# Changes to a nanobody designed against antibiotic biosynthesis monooxygenase

Target, antibiotic biosynthesis monooxygenase from Hyphomicrobiales: MTARRDGYAVIVTFAVEPAYREAFRHAILGNASASRTLEPGCSVFDVCESEDGSEVFLYEIYDSEAAFREHLATDHFRRFDALVAPWVVDKRVKTYHRLVKD

Starting nanobody binder, numbered sequentially along the chain: EVQLVESGGGLVQAGESLRLSCAASGSEGPFTFMGWYRQPPGKQREGVAAILADGRLTYAESVKGRFAISKANAKNTVYLQMNSLRPEDTAVYYCKVANPLGAYWGQGTQVTVSS

A model of the two together, with the target as the first chain:
């Protein structure tokens, strides 16, 4: 049984100012939809939130690191990032190579 | 890793001025957001001023006309000029910077304005 790297996983967590949680939810769902619809290199963009909505977790899969870099350069991402930056208390991004069974 | 060093706080009399600075170090520049927040005694943290990704400046209503935010791109440094200070401006002031990969906070600098 061997494994190979197939896909570039990006995990993002946000902590969001209380007054802006609903606005953030709307913005991130819009960015997720645009990413999946407009970026051929984005195959997964799941948006999850904690019980009280104070933390938001993203699970994103791209074809490659280069595809993730293209995501960061898109108009929809840049507009999202600029819109939400004042509302975000914390943002953490971790990246991984996805393993798949041969 | 991004590290922020704030300076310029202190004790001043009402009507006086202070200039805060926040120097960002590390390899994560350029930043797409730079801003100042404050936490008054016993209150929640609030936004004060920010430089947005498109270069627009925003200010809390309570500080418009008195405070000015600016940056020095070559130094990855953001400033807050605080004029006509009032006792209500007493707070710990924090800088925040962000890029697409993270958001980062300074440790805070105390500003105390006595009457």
């Amino acid at each position: 049984m061997t494994a190979r790297r197939d896909g570039y996983a990006v995990i993002v967590t946000f902590a969001v100012e209380p007054a802006y949680r609903e606005a953030f939810r709307h913005a991130i769902l819009g960015n997720a939809s645009a990413s999946r619809t407009l970026e051929p290199g984005c195959s997964v963009f799941d948006v999850c939130e904690s019980e009280d909505g104070s933390e938001v977790f993203l699970y994103e899969i791209y074809d490659s690191e280069a595809a993730f870099r293209e995501h960061l350069a898109t108009d929809h991402f840049r507009r999202f990032d600029a819109l939400v930056a004042p509302w975000v208390v914390d943002k953490r991004v971790k990246t991984y190579h996805r393993l798949v069974k041969d | 890793e991004v590290q922020l060093v704030e300076s310029g706080g202190g004790l001043v009399q009402a009507g006086e001025s202070l200039r805060l600075s926040c120097a960002a170090s590390g390899s994560e520049g350029p930043f797409t957001f730079m801003g100042w927040y404050r936490q008054p005694p016993g209150k929640q943290r609030e936004g004060v001023a920010a430089i947005l990704a498109d270069g627009r400046l925003t200010y809390a209503e309570s500080v418009k006309g008195r405070f000015a935010i600016s940056k020095a791109n070559a130094k990855n440094t953001v400033y807050l000029q605080m004029n006509s200070l009032r006792p209500e401006d007493t707070a710990v002031y924090y800088c925040k910077v962000a890029n697409p990969l993270g958001a980062y906070w300074g440790q805070g600098t105390q500003v105390t304005v006595s009457s």

All structures and binding effects described here were predicted by computation, not measured in experiments.

Round 1. Changing R to K at position 56, in the binder's CDR2, left the prediction about level. Neither side chain made lasting contact with the target, and the starting design remained the reference.

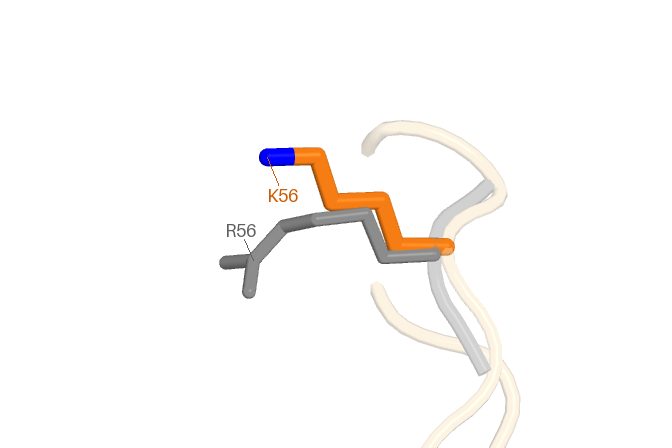
R to K at position 56, with no target residue near enough to draw; close-ups show old side chains in gray, new ones in orange and target residues in blue. Only one of the repeated predictions is pictured each time, with dashes for its possible hydrogen bonds; the description keeps to bonds found in a majority of the models.

Round 2. With T to I at position 32, in CDR1, the modelled interface improved. A hydrogen bond to target D81 gave way to packing against that residue, while binder A53 and A103 gained contact with target A82 and D90, respectively. Nonpolar packing appeared to suit this helix face better than the hydrogen bond. This design became the reference.

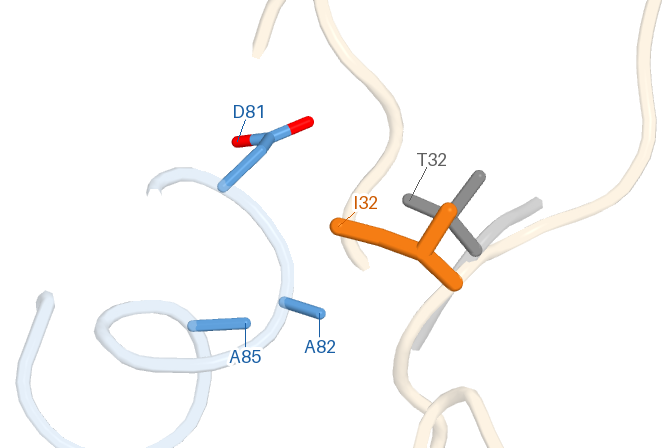
T to I at position 32, with target D81, A82 and A85.

Round 3. A to K at position 98, in CDR3, came out far behind in the prediction. The alanine had only grazed target A85, and with lysine no reliable binding arrangement emerged. A long, charged side chain probably could not be accommodated there.

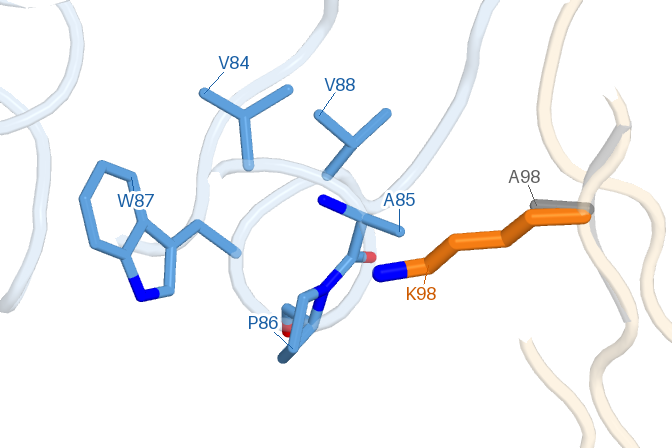
A to K at position 98, overlaid on the earlier design's pose, with target residues V84 through V88.

Round 4. R to K at position 56, A to V at position 98 and P to A at position 100 together came out ahead in the prediction. Binder V98 and I32 now packed against target A85, while K56 made no lasting contact. Binder A100 still met target F77 but lacked the proline's backbone hydrogen bond to target K91, and binder Y37 lost its bond to the target P86 backbone. Fuller coverage of A85 may have helped, but no change could be credited alone. All three entered the reference.

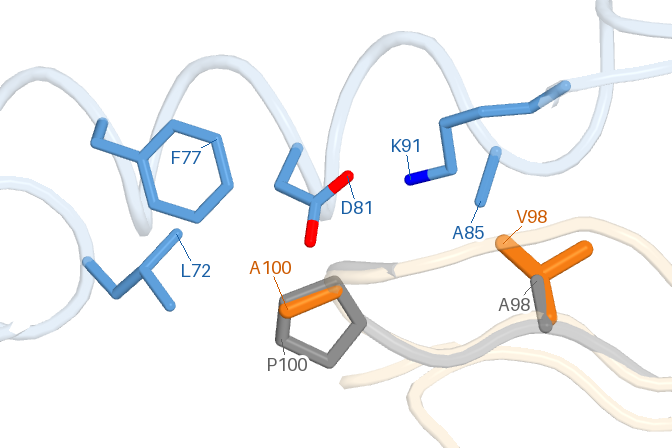
P to A at position 100 and A to V at position 98, with target L72, F77, D81, A85 and K91.

Round 5. After F to M at position 33, in CDR1, the modelled interface deteriorated sharply. The ring had covered target A85 and P86, whereas methionine reached only A85, and binder A53 left target A82. A flexible chain seemed a poor substitute for a flat ring against proline.

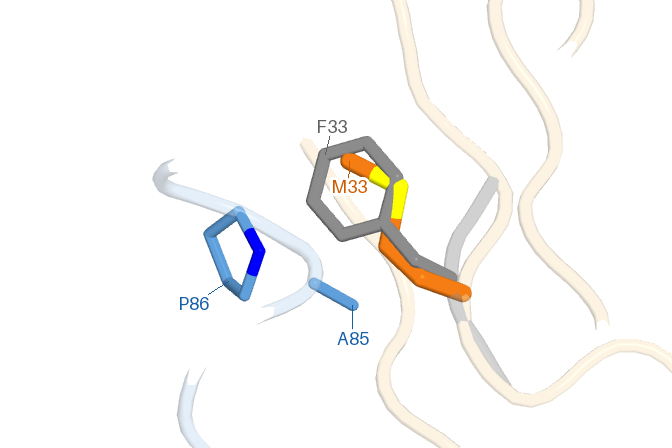
F to M at position 33, with target A85 and P86.

Round 6. G to L at position 102, in CDR3, fell far behind in the prediction. Glycine had brushed target K91, and leucine only brushed K91, R92 and V93. Binder A100 gained a backbone hydrogen bond to K91, but binder A103 lost its backbone pairing with that residue, suggesting a distorted loop.

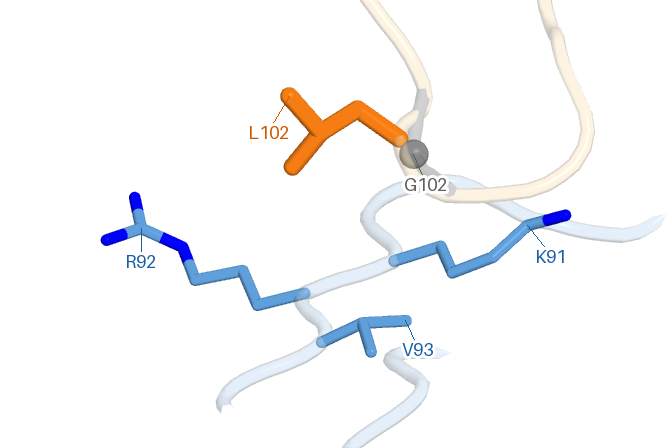
G to L at position 102, with target K91, R92 and V93.

Round 7. The change of I to R at position 32 came out behind in the prediction. Arginine traded packing on target A85 for A82 and formed a salt bridge with D81, but lay near the similarly charged target R78. Binder K96 also lost its hydrogen bond to the A85 backbone. Repulsion and this loss may have outweighed the salt bridge and new contacts elsewhere.

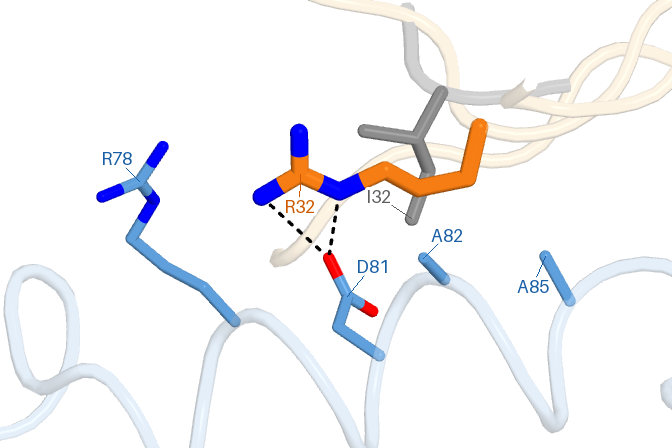
I to R at position 32, with target R78, D81, A82 and A85.

Round 8. N to D at position 99, in CDR3, made little difference to the modelled interface. Both residues hydrogen-bonded to target K91 through their backbone, which probably explained the tolerance. The reference kept N99.

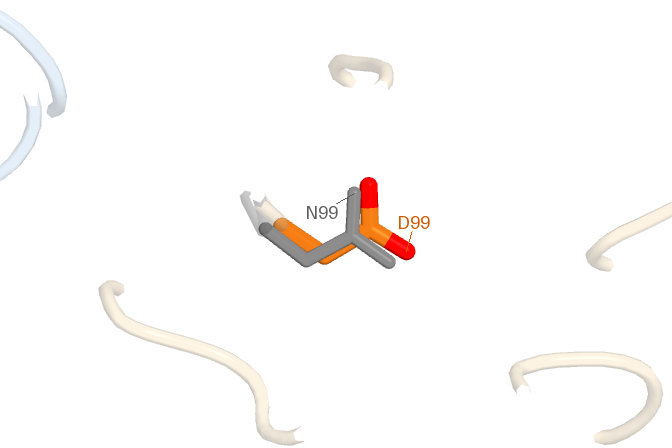
N to D at position 99, with no target residue near enough to draw.

Round 9. With G to Q at position 102, the modelled interface deteriorated greatly. Like glycine, glutamine hardly met target K91. Binder A100 lost its packing on target F77, although binder Y37 and K96 bonded to the target P86 backbone and binder R45 paired with target E17. Since both leucine and glutamine fared badly, the loop probably needed glycine's small size or flexibility.

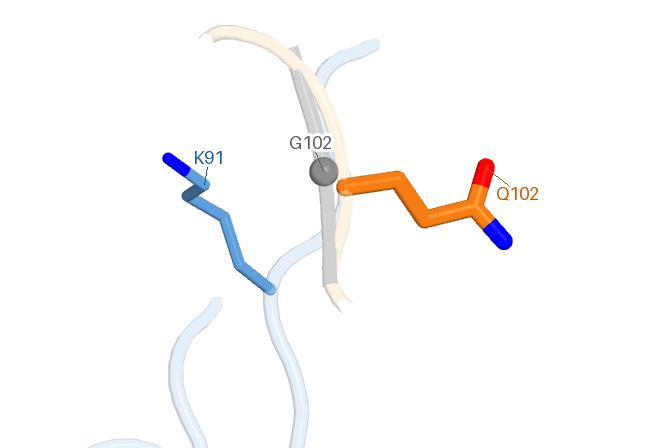
G to Q at position 102, with target K91.

Round 10. Combining I to T at position 32, N to D at position 99 and A to L at position 103 left the prediction roughly even. Binder T32 again hydrogen-bonded to target D81, and binder D99 kept the backbone bond to target K91. In CDR3, L103 retained backbone pairing with K91 and extended its packing from target D90 and K91 to V88 and V89. That may have offset the loss of isoleucine, but none of the changes was kept.

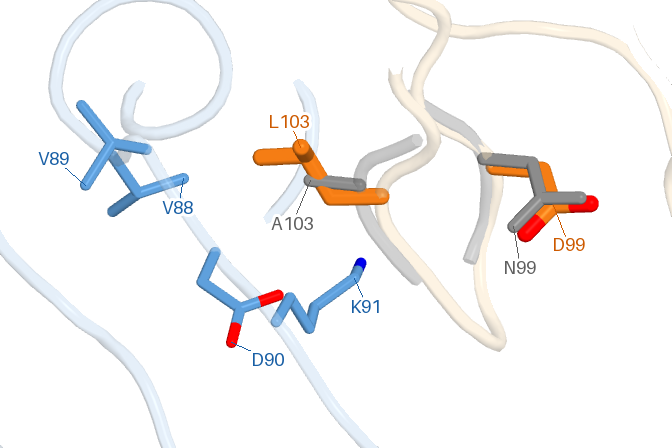
A to L at position 103 and N to D at position 99, with target V88, V89, D90 and K91.

Round 11. G to Y at position 29, in CDR1, improved the modelled interface. Where glycine had made no lasting contact, tyrosine packed against target L72 and hydrogen-bonded to target R69. Binder E28 also formed a salt bridge with R69, though binder I32 left target A85. A ring with a polar tip appeared well matched to this partly nonpolar, partly charged patch. This design became the reference.

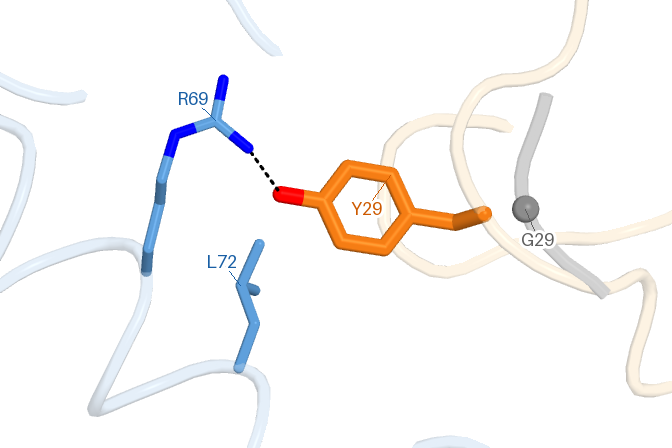
G to Y at position 29, with target R69 and L72.

Round 12. Y to G at position 29, I to T at position 32 and V to A at position 98 put the design far behind in the prediction. These reversions removed the contacts with target R69 and L72 made by binder E28 and Y29, loosened contact with target D81 and took position 98 away from target A85. Packing on target A82 and F68 also disappeared. New hydrogen bonds to the target P86 backbone apparently could not compensate.

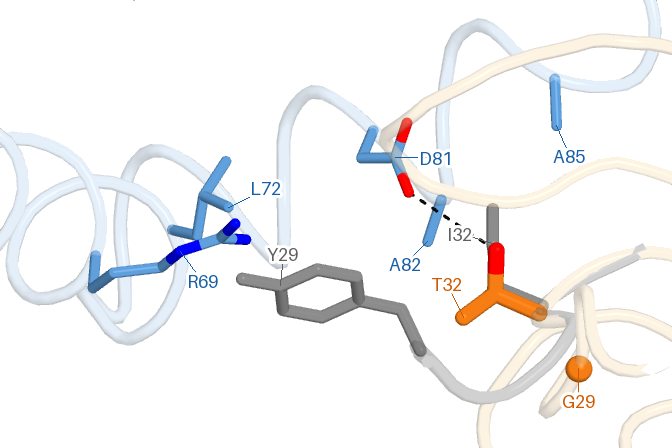
I to T at position 32 and Y to G at position 29, with target R69, L72, D81, A82 and A85.

Round 13. The modelled interface deteriorated steeply with E to K at position 28, Y to F at position 29 and V to L at position 98. Binder K28 could not keep the salt bridge to target R69, and F29 still packed on target L72 but lacked the hydroxyl that had bonded to R69. Binder L98 reached target V88 as well as A85. Releasing R69 was a plausible cause, though the changes were not separated here.

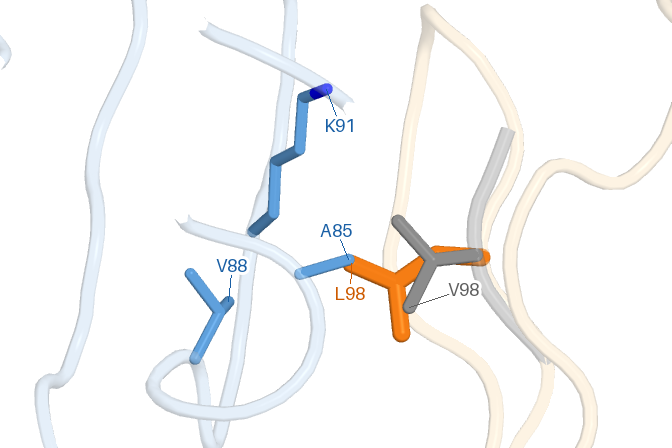
V to L at position 98, with target A85, V88 and K91.

Round 14. F to L at position 33 came out behind in the prediction. Leucine still touched target A85 and P86, and binder I32 regained A85, but binder A53 left target A82, as it had with methionine. The ring's shape therefore seemed to matter beyond its nonpolar character.

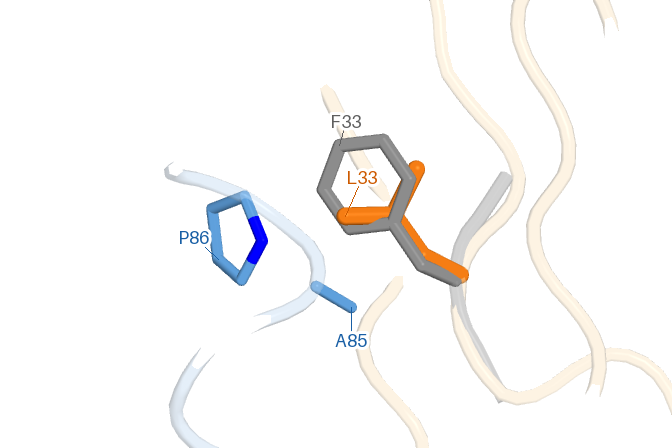
F to L at position 33, with target A85 and P86.

Round 15. Together, I to S at position 32, K to R at position 96 and L to F at position 101 finished far behind in the prediction. Binder S32 replaced packing on target D81 with a hydrogen bond. In CDR3, R96 kept the bonds to the target A85 and V88 backbone, and F101 still packed on target F68 and V93. Binder E28 lost its salt bridge to target R69. The contacts did not identify any single change as responsible.

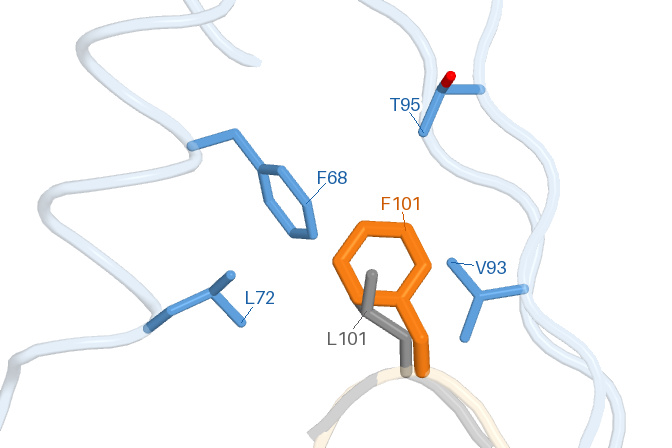
L to F at position 101, with target F68, L72, V93 and T95.

Round 16. On changing L to H at position 101, the modelled interface deteriorated. Histidine kept contact with target V93 but not F68, and binder E28 and Y29 lost their hold on target R69 and L72. The more polar ring probably fitted this nonpolar site poorly and unsettled the neighbouring CDR1 contacts.

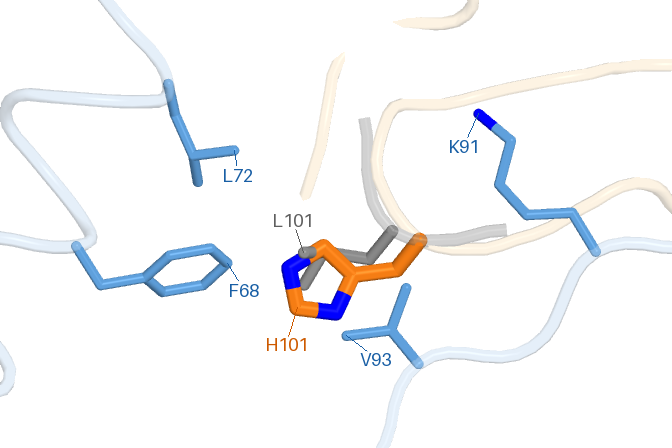
L to H at position 101, with target F68, L72, K91 and V93.

Round 17. V to L at position 98, this time alone, came out behind in the prediction. Leucine added target V88 to valine's contact with A85, and binder A100 gained a backbone hydrogen bond to target K91. These gains did not explain the result, although crowding would fit the poor showing of both leucine and lysine here.

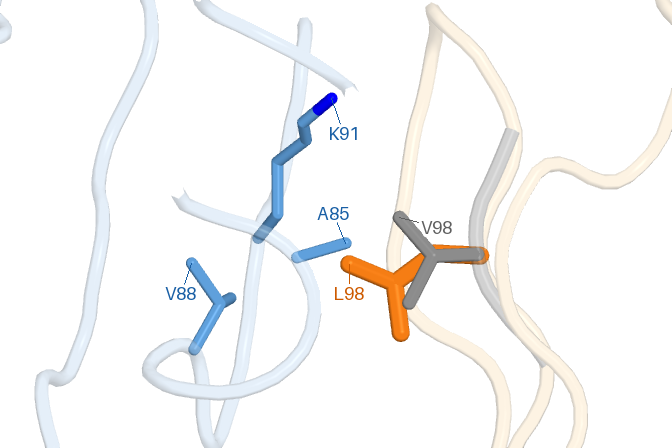
V to L at position 98, with target A85, V88 and K91.

The best design was that of round 11, which carried Y29, I32, K56, V98 and A100. It came out far ahead of the start in the prediction, with a confidently modelled interface.

Final sequence: EVQLVESGGGLVQAGESLRLSCAASGSEYPFIFMGWYRQPPGKQREGVAAILADGKLTYAESVKGRFAISKANAKNTVYLQMNSLRPEDTAVYYCKVVNALGAYWGQGTQVTVSS

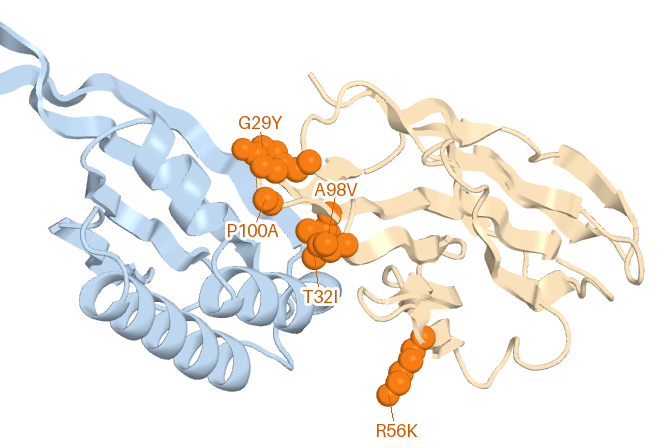
The final complex, with the target in pale blue, the binder in pale orange and side chains that differ from the start as orange spheres.

Against the target's helices, the predictions favored tyrosine at binder position 29 for L72 and R69, with acidic E28 beside it, isoleucine at 32 against D81, and phenylalanine at 33 over A85 and P86. In CDR3 they favored compact valine at 98 against target A85, leucine at 101 against target F68 and V93, and glycine at 102, while binder A100 packed on target L72 and F77. Hydrogen bonds from binder K96, W105 and the backbone of N99 and A103 held the target stretch from A85 to K91, and binder R45 paired with target E17. Positions 56 and 99 tolerated conservative changes. The predictions argued against arginine at 32, non-aromatic replacements at 33, longer side chains at 98, histidine at 101 and added bulk at 102, even where these brought new contacts.